# A nanobody against a DUF7480 protein, side chain by side chain

The starting design was a 116-residue nanobody that met its target, a DUF7480 domain-containing protein from Enterobacteriaceae, with all three of its binding loops (CDRs).

Target sequence: MQFDETASVYSSGDDVCFSIASSDGYRLYDIAINLRGTPPKDKKFIFNPALIISDGRLCISPSFYRFADDGEFIVEYLLVSNTNKDDRVARKIVVGVGMKNKRAYNLQLTDREIARPYGELSPQ

Starting nanobody: QLQLVESGGGLVQAGGSMRLSCAASGTISRYWMGWHRQAPGKQRELVAKIIIEDTKYDDSVKGRFTISRDNTKNTVYLQMNSLKVEDTAVYYCAAGRFLSDDIDYWGQGTQVTVSS

Structure prediction before any mutation:
């Protein structure tokens, strides 16, 4: 059974950026950015988004998506291997993003928001 | 709007093999694909799922069933070996967005009957 990963989020100028571990050989294949609590049937997805991973970072400019101040968001993205298939072909990353004073910070994810390995339970 | 049509079901003796096919009306490269089954009086349950090339199986079919996909033919397959009477069910093809566990599209189903 595959588990989700997460990432650190931070602001870089007006961009909201994600630190991506072990990004060499992966490309961004799909992304979903939604307000926290959006029902699954209402979630919005963008296939083959016009975003790139550079230097282990995925940055989202306001022209792609505007993270409203005081908002809470769940950002999900799929990385797909573009090299040898010996590693995981597809990696799902889930990040809780809070905005305060136009600065992004990580939100603690619930067990409903991220699939984690046995023994790594989130606070209830 | 993706339409999914299953084929290849039928009657087979226990211990036999069968291959199901699911033809999609459009490009499947943007979807995970799966097979679910529903036995009489039971809830529909996941049998196998494929995300890009990563596969996941229900424990009851591991080592006996194999899911595969051909994106160039927009087709998904379920190879079923060493069939058992308890595999008797209607088998449904399913598709969903990579980042969602929800199923956006279902096929109409194909009956598989395993006789002893």
């Amino acid at each position: 059974m595959q588990f989700d990963e997460t990432a650190s989020v931070y602001s870089s100028g007006d961009d909201v950026c994600f630190s991506i571990a072990s990004s060499d050989g992966y490309r961004l294949y799909d992304i979903a950015i939604n307000l926290r609590g959006t029902p699954p049937k209402d979630k919005k997805f963008i296939f083959n988004p016009a975003l790139i991973i550079s230097d282990g970072r995925l940055c989202i400019s306001p022209s792609f998506y505007r993270f409203a101040d005081d908002g809470e968001f769940i950002v999900e993205y799929l990385l797909v291997s573009n090299t040898n298939k010996d590693d995981r072909v597809a990696r799902k990353i889930v990040v809780g993003v809070g905005m305060k004073n136009k600065r992004a910070y990580n939100l603690q994810l619930t067990d409903r928001e991220i699939a984690r390995p046995y023994g790594e339970l989130s606070p209830q | 709007q993706l339409q999914l049509v299953e084929s290849g079901g039928g009657l087979v003796q226990a211990g036999g093999s069968m291959r199901l096919s699911c033809a999609a009306s459009g490009t499947i490269s943007r979807y995970w694909m799966g097979w679910h089954r529903q036995a009489p009086g039971k809830q529909r349950e996941l049998v196998a799922k494929i995300i890009i090339e990563d596969t996941k199986y229900d424990d009851s079919v591991k080592g006996r069933f194999t899911i595969s996909r051909d994106n160039t033919k927009n087709t998904v397959y379920l190879q079923m070996n060493s069939l058992k009477v308890e595999d008797t069910a209607v088998y449904y093809c399913a598709a969903g967005r990579f980042l969602s566990d929800d199923i956006d599209y279902w096929g109409q189903g194909t009956q598989v009957t395993v006789s002893s």

Numbering runs sequentially along each chain, without an antibody scheme. In CDR3, Leu99 nestled against the target's strands, flanked by Arg97, Phe98 and Ser100. In CDR2, Ile52 and Asp54 sat near target Val89 and Ala90, while Arg30 of CDR1 leaned on target Phe47. Every structure and outcome here reflects a prediction, not a laboratory measurement.

## The CDR3 loop

The first design combined Phe98Asn and Ser100Ile. Phe98 had rested on target Tyr29 and Leu78, and Ser100 on target Phe45. The verdict was that this variant was predicted to bind far worse than the start. It could not be placed reliably on the target. Losing an aromatic ring from a hydrophobic patch plausibly hurt, but either mutation could have been responsible.

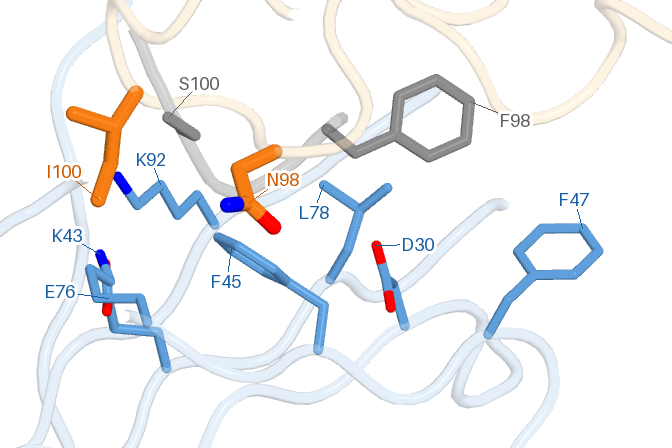
Phe98Asn and Ser100Ile overlaid on the earlier pose, with old side chains gray, new ones orange, and target residues including Phe45, Phe47 and Leu78 blue. Here and below, any dashes link polar atoms that lie close in one sampled model; some don't hold up in repeat predictions, and the text doesn't count them.

Asp102Gly removed a side chain that only grazed target Pro40 and Lys41. Affinity was estimated to be lower than the start's, and the binding position became uncertain. So faint a contact explains little, though glycine may have loosened the loop.

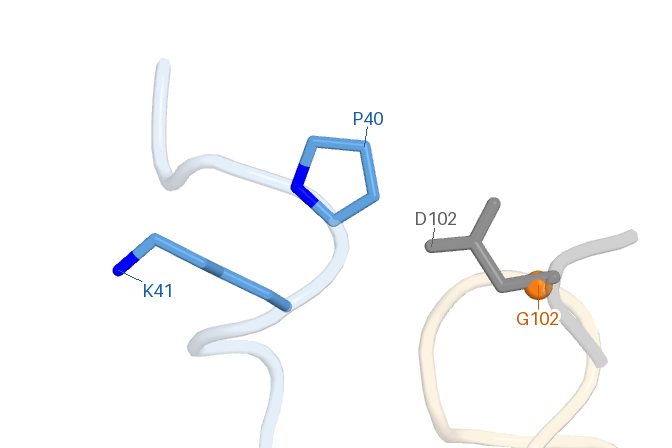
Asp102Gly overlaid on the earlier pose, beside target Pro40 and Lys41.

Ser100Asn changed only the serine lying against target Phe45. With this mutation, affinity was expected to fall sharply. No dependable arrangement emerged, perhaps because the spot has little room for a larger residue.

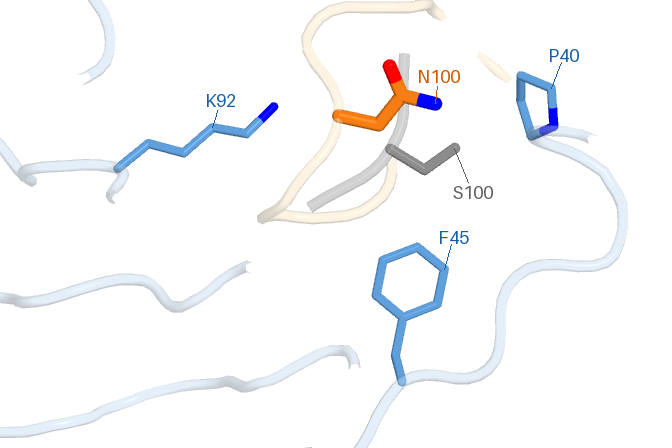
Ser100Asn with target Pro40, Phe45 and Lys92.

## CDR2 and the target surface around Val89

Ile52Phe and Asp54Leu came together. Ile52 had touched target Tyr29, Val80 and Val89, while Asp54 hydrogen-bonded to the backbone of target Ala90. In the prediction, this binder greatly underperformed the start and found no clear seat. The ring may have crowded the patch, and leucine's side chain cannot hydrogen-bond, but the effects were not separated.

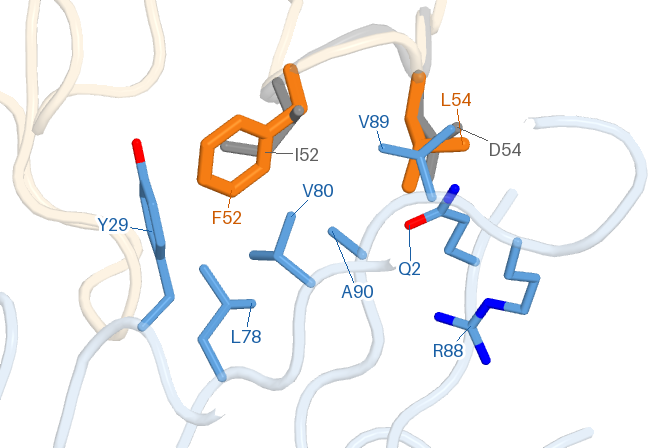
Ile52Phe and Asp54Leu overlaid on the earlier pose, near target Tyr29, Val80, Val89 and Ala90.

Asp54Arg replaced the same aspartate, alongside Lys56Tyr at a position with no steady target contact. The upshot was far worse predicted binding than the start's. Its placement was unresolved, and this pair alone could not show which mutation mattered.

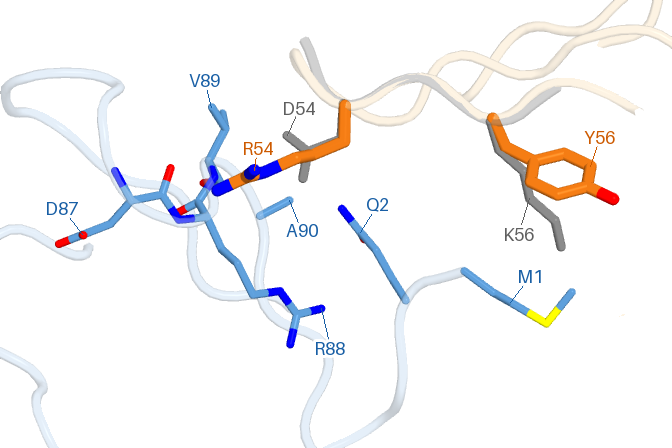
Asp54Arg and Lys56Tyr overlaid on the earlier pose, near target Gln2, Arg88 and Ala90.

Asp54Arg was then tried alone, again replacing the bonding partner of target Ala90. Estimated affinity was lower than the start's, with no trustworthy pose. A long, positive side chain is probably a poor substitute for a short hydrogen-bond acceptor, especially near target Arg88.

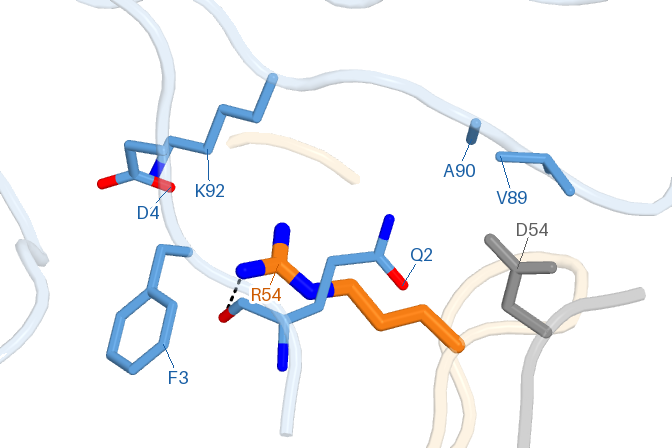
Asp54Arg with target Gln2, Val89, Ala90 and Lys92.

Lys56Tyr alone exchanged the unengaged lysine for an aromatic residue. Affinity was expected to increase, making this the best design so far. Tyr56 lay against target Met1, Gln2 and Leu121. Binder Asp54 gained contact with target Arg88 and a hydrogen bond to the target's Val89 backbone, while binder Leu99 bonded through its backbone to target Lys43. The ring probably helped seat the whole interface, though it had not rescued Asp54Arg.

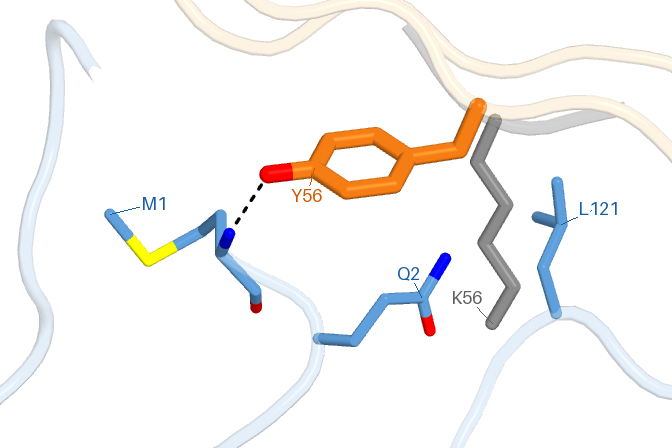
Lys56Tyr with target Met1, Gln2 and Leu121.

With Tyr56 kept, Ile52Val trimmed a residue that now touched target Tyr29, Val80, Val89 and Ala90. This binder was predicted to outbind the best design so far and was carried forward. Valine kept those contacts except Ala90, and binder Tyr56 let go of target Met1. Lost contacts do not explain a gain, but the smaller residue may have fitted more comfortably.

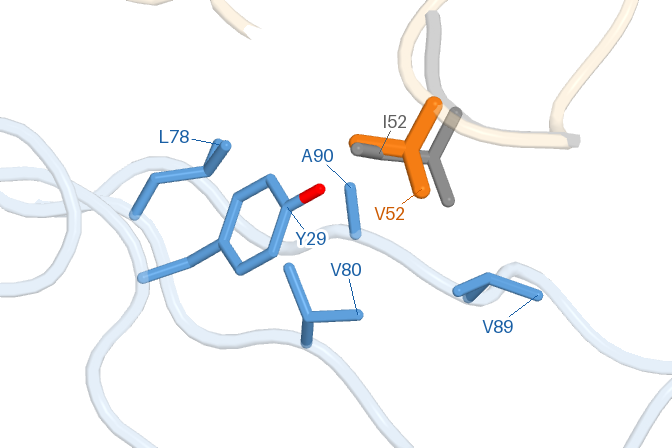
Ile52Val with target Tyr29, Val80, Val89 and Ala90.

Trp32Leu changed a CDR1 residue without a regular target partner, while Asp54Ile replaced the group bonding to the backbone of target Val89 and Ala90. The result was far worse predicted binding than the best design so far, and no settled pose. Isoleucine's inability to make those bonds is one likely cause, although Trp32 may also have supported the binder's loops.

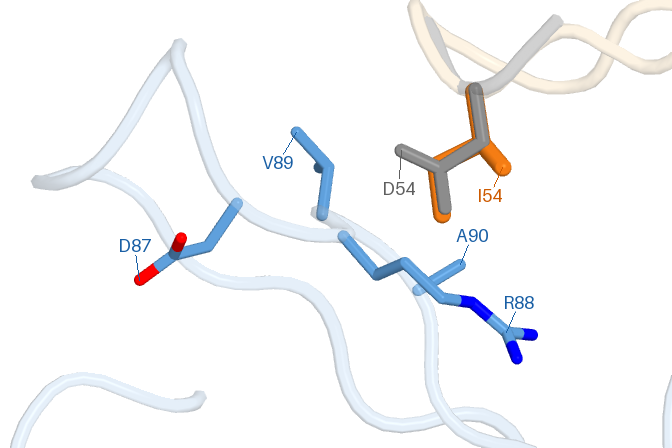
Asp54Ile overlaid on the earlier pose, near target Arg88, Val89 and Ala90.

## The center of the interface and its rim

Ile51Val and Leu99Met followed. Ile51 had no lasting target contact, whereas Leu99 packed among target Asp30, Ile31, Ala32, Phe45, Glu76, Tyr77, Leu78 and Lys92. Affinity was estimated to be far below that of the best design so far, and the complex was poorly defined. Flexible methionine may fill this site less well than branched leucine, but neither mutation was tested alone.

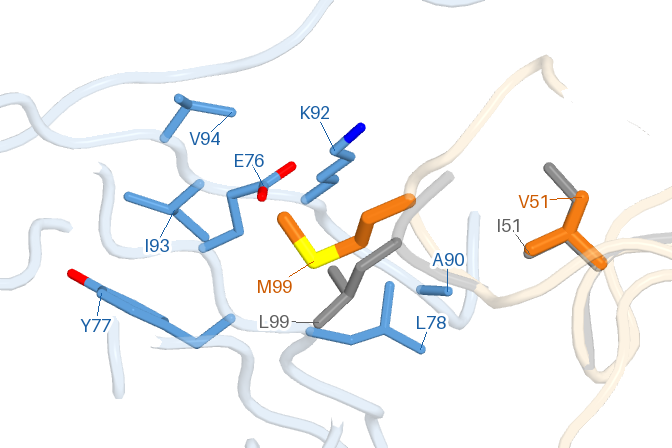
Leu99Met and Ile51Val overlaid on the earlier pose, with target Glu76, Tyr77, Leu78 and Lys92.

Arg30Ala and Asp102Glu altered binder residues resting on target Phe47 and Pro40, respectively. With both in place, affinity was expected to rise, and this became the best design so far. Ala30 and Glu102 kept the same partners, and binder Phe98 now reached target Phe47 too. Removing the arginine may have let the rings approach, but the credit belongs to the pair.

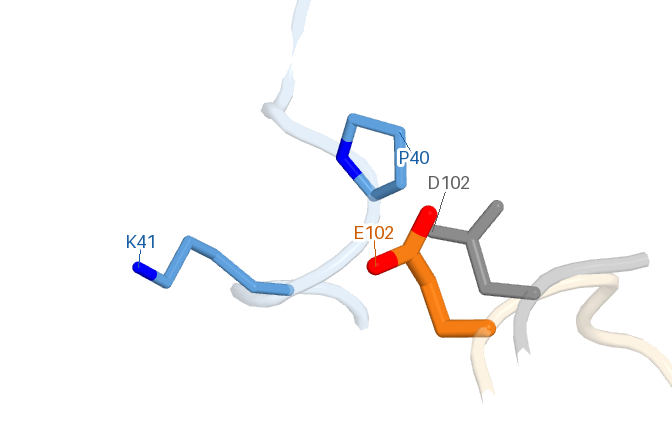
Asp102Glu with target Pro40 and Lys41.

## CDR2 and the target's C-terminal tail

On this background, Asp54Arg again replaced the aspartate that touched target Arg88 and bonded to the adjoining backbone. The prediction here was far worse binding than the best design so far, with no reliable placement. The penalty exceeded the earlier one, perhaps because Asp54 now had more contacts to lose.

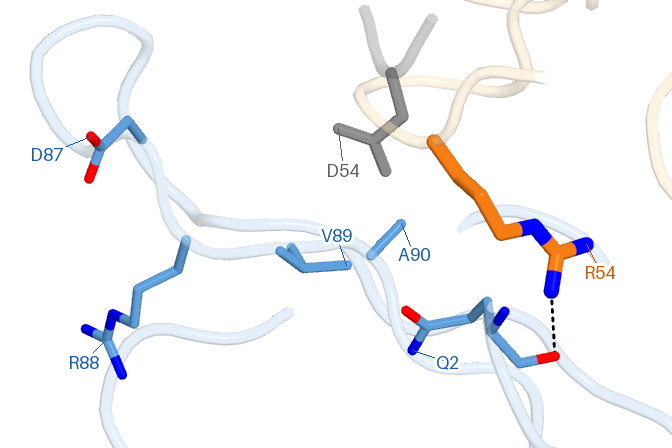
Asp54Arg with target Asp87, Arg88, Val89 and Ala90.

Tyr56His changed a ring that by now hydrogen-bonded to target Arg88 and lay against it, Leu121 and Pro123. This binder was modelled to underperform the best design so far. Histidine instead touched and hydrogen-bonded to target Gln2, and binder Asp54 lost contact with target Arg88. The smaller ring apparently could not bridge that arginine and the tail.

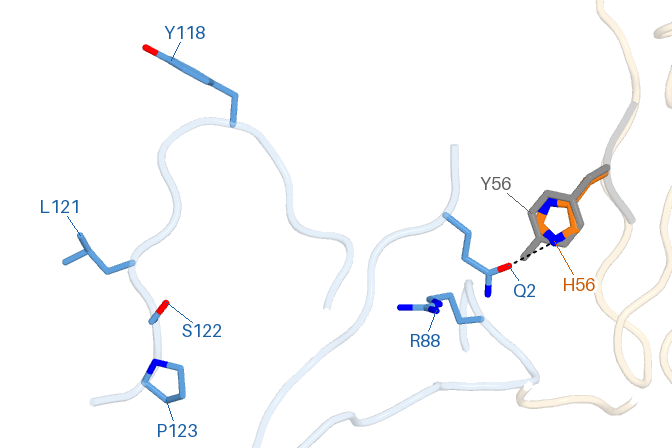
Tyr56His with target Gln2, Arg88, Leu121 and Pro123.

Asp54Tyr replaced the backbone-binding aspartate, and Asp58Leu changed one that merely brushed target Leu121. Together they gave worse predicted binding than the best design so far. Tyr54 spread over target Val80, Arg88, Val89 and Ala90 and bonded to the target's Ser81 backbone instead, while Leu58 stayed peripheral. Binder Val52 lost target Val89, binder Tyr56 stopped packing against target Arg88, and binder Leu99 switched its backbone bond from target Lys43 to Lys92. The new contacts seem to have come at their neighbors' expense.

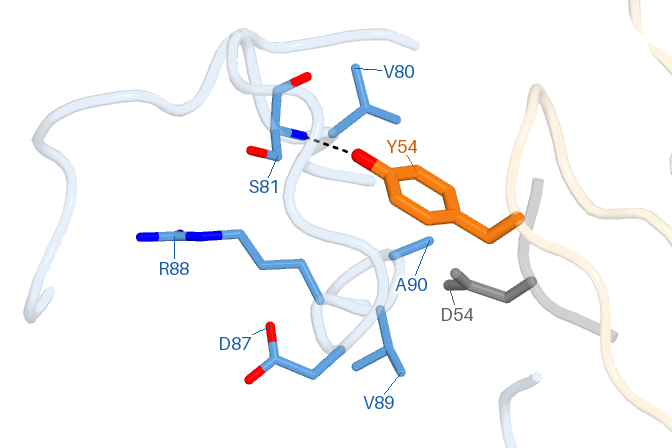
Asp54Tyr with target Val80, Ser81, Arg88, Val89 and Ala90.

## Beside target Asp30 and Arg88

Arg97Asn changed a CDR3 residue that formed a salt bridge with target Asp30 and lay along target Phe45. Estimated affinity was far lower than that of the best design so far, and no convincing pose remained. Short, neutral asparagine probably supplied neither the charge nor the reach required.

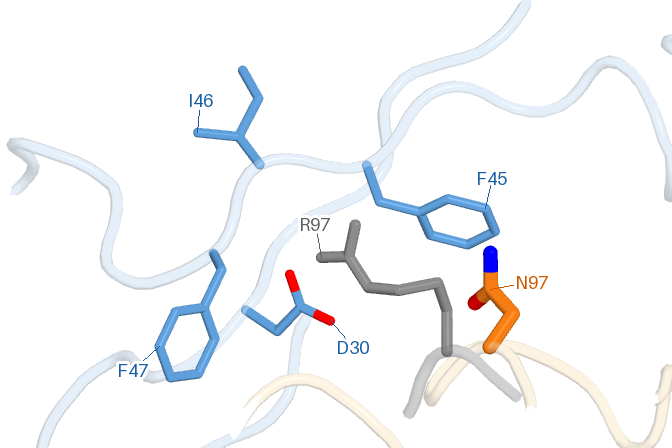
Arg97Asn overlaid on the earlier pose, near target Asp30 and Phe45.

Tyr56Arg replaced the ring spanning target Arg88, Leu121 and Pro123. With this change, affinity was expected to drop below that of the best design so far. Arg56 only skimmed target Gln2, while binder Val52 and Asp54 lost their packing against target Val89 and Arg88, respectively. Like the original lysine, arginine may be ill-suited to sit beside another positive charge.

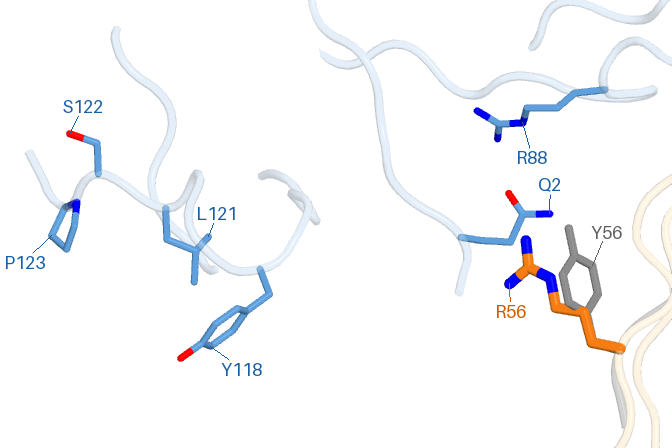
Tyr56Arg with target Gln2, Arg88, Leu121 and Pro123.

## The whole interface

The best design overall carried Arg30Ala, Ile52Val, Lys56Tyr and Asp102Glu. It was predicted to bind far better than the start, with a confidently modelled interface.

Final nanobody: QLQLVESGGGLVQAGGSMRLSCAASGTISAYWMGWHRQAPGKQRELVAKIIVEDTYYDDSVKGRFTISRDNTKNTVYLQMNSLKVEDTAVYYCAAGRFLSDEIDYWGQGTQVTVSS

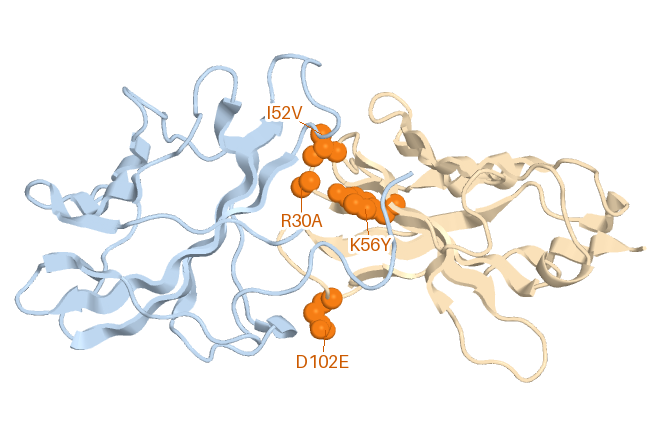
The final complex, with the target pale blue, the binder pale orange and the side chains that differ from the start as orange spheres.

Against this target, the predictions favor a CDR3 with leucine at 99 against the strands, arginine at 97 pairing with target Asp30, and a small serine at 100. An aromatic residue at 98 also looks useful, although positions 98 and 99 were changed only in pairs. At the rim, binder Ala30 and Glu102 were favored together.

In CDR2, they favor a compact hydrophobic residue at 52, aspartate at 54 to accept hydrogen bonds from the target's backbone, and tyrosine at 56 to link target Arg88 with the tail. They argue against positive charge at binder positions 54 and 56, a short neutral residue at 97, extra bulk at 100 and glycine at 102. Hydrophobic replacements at 54 also look best avoided, though that evidence came only from paired mutations.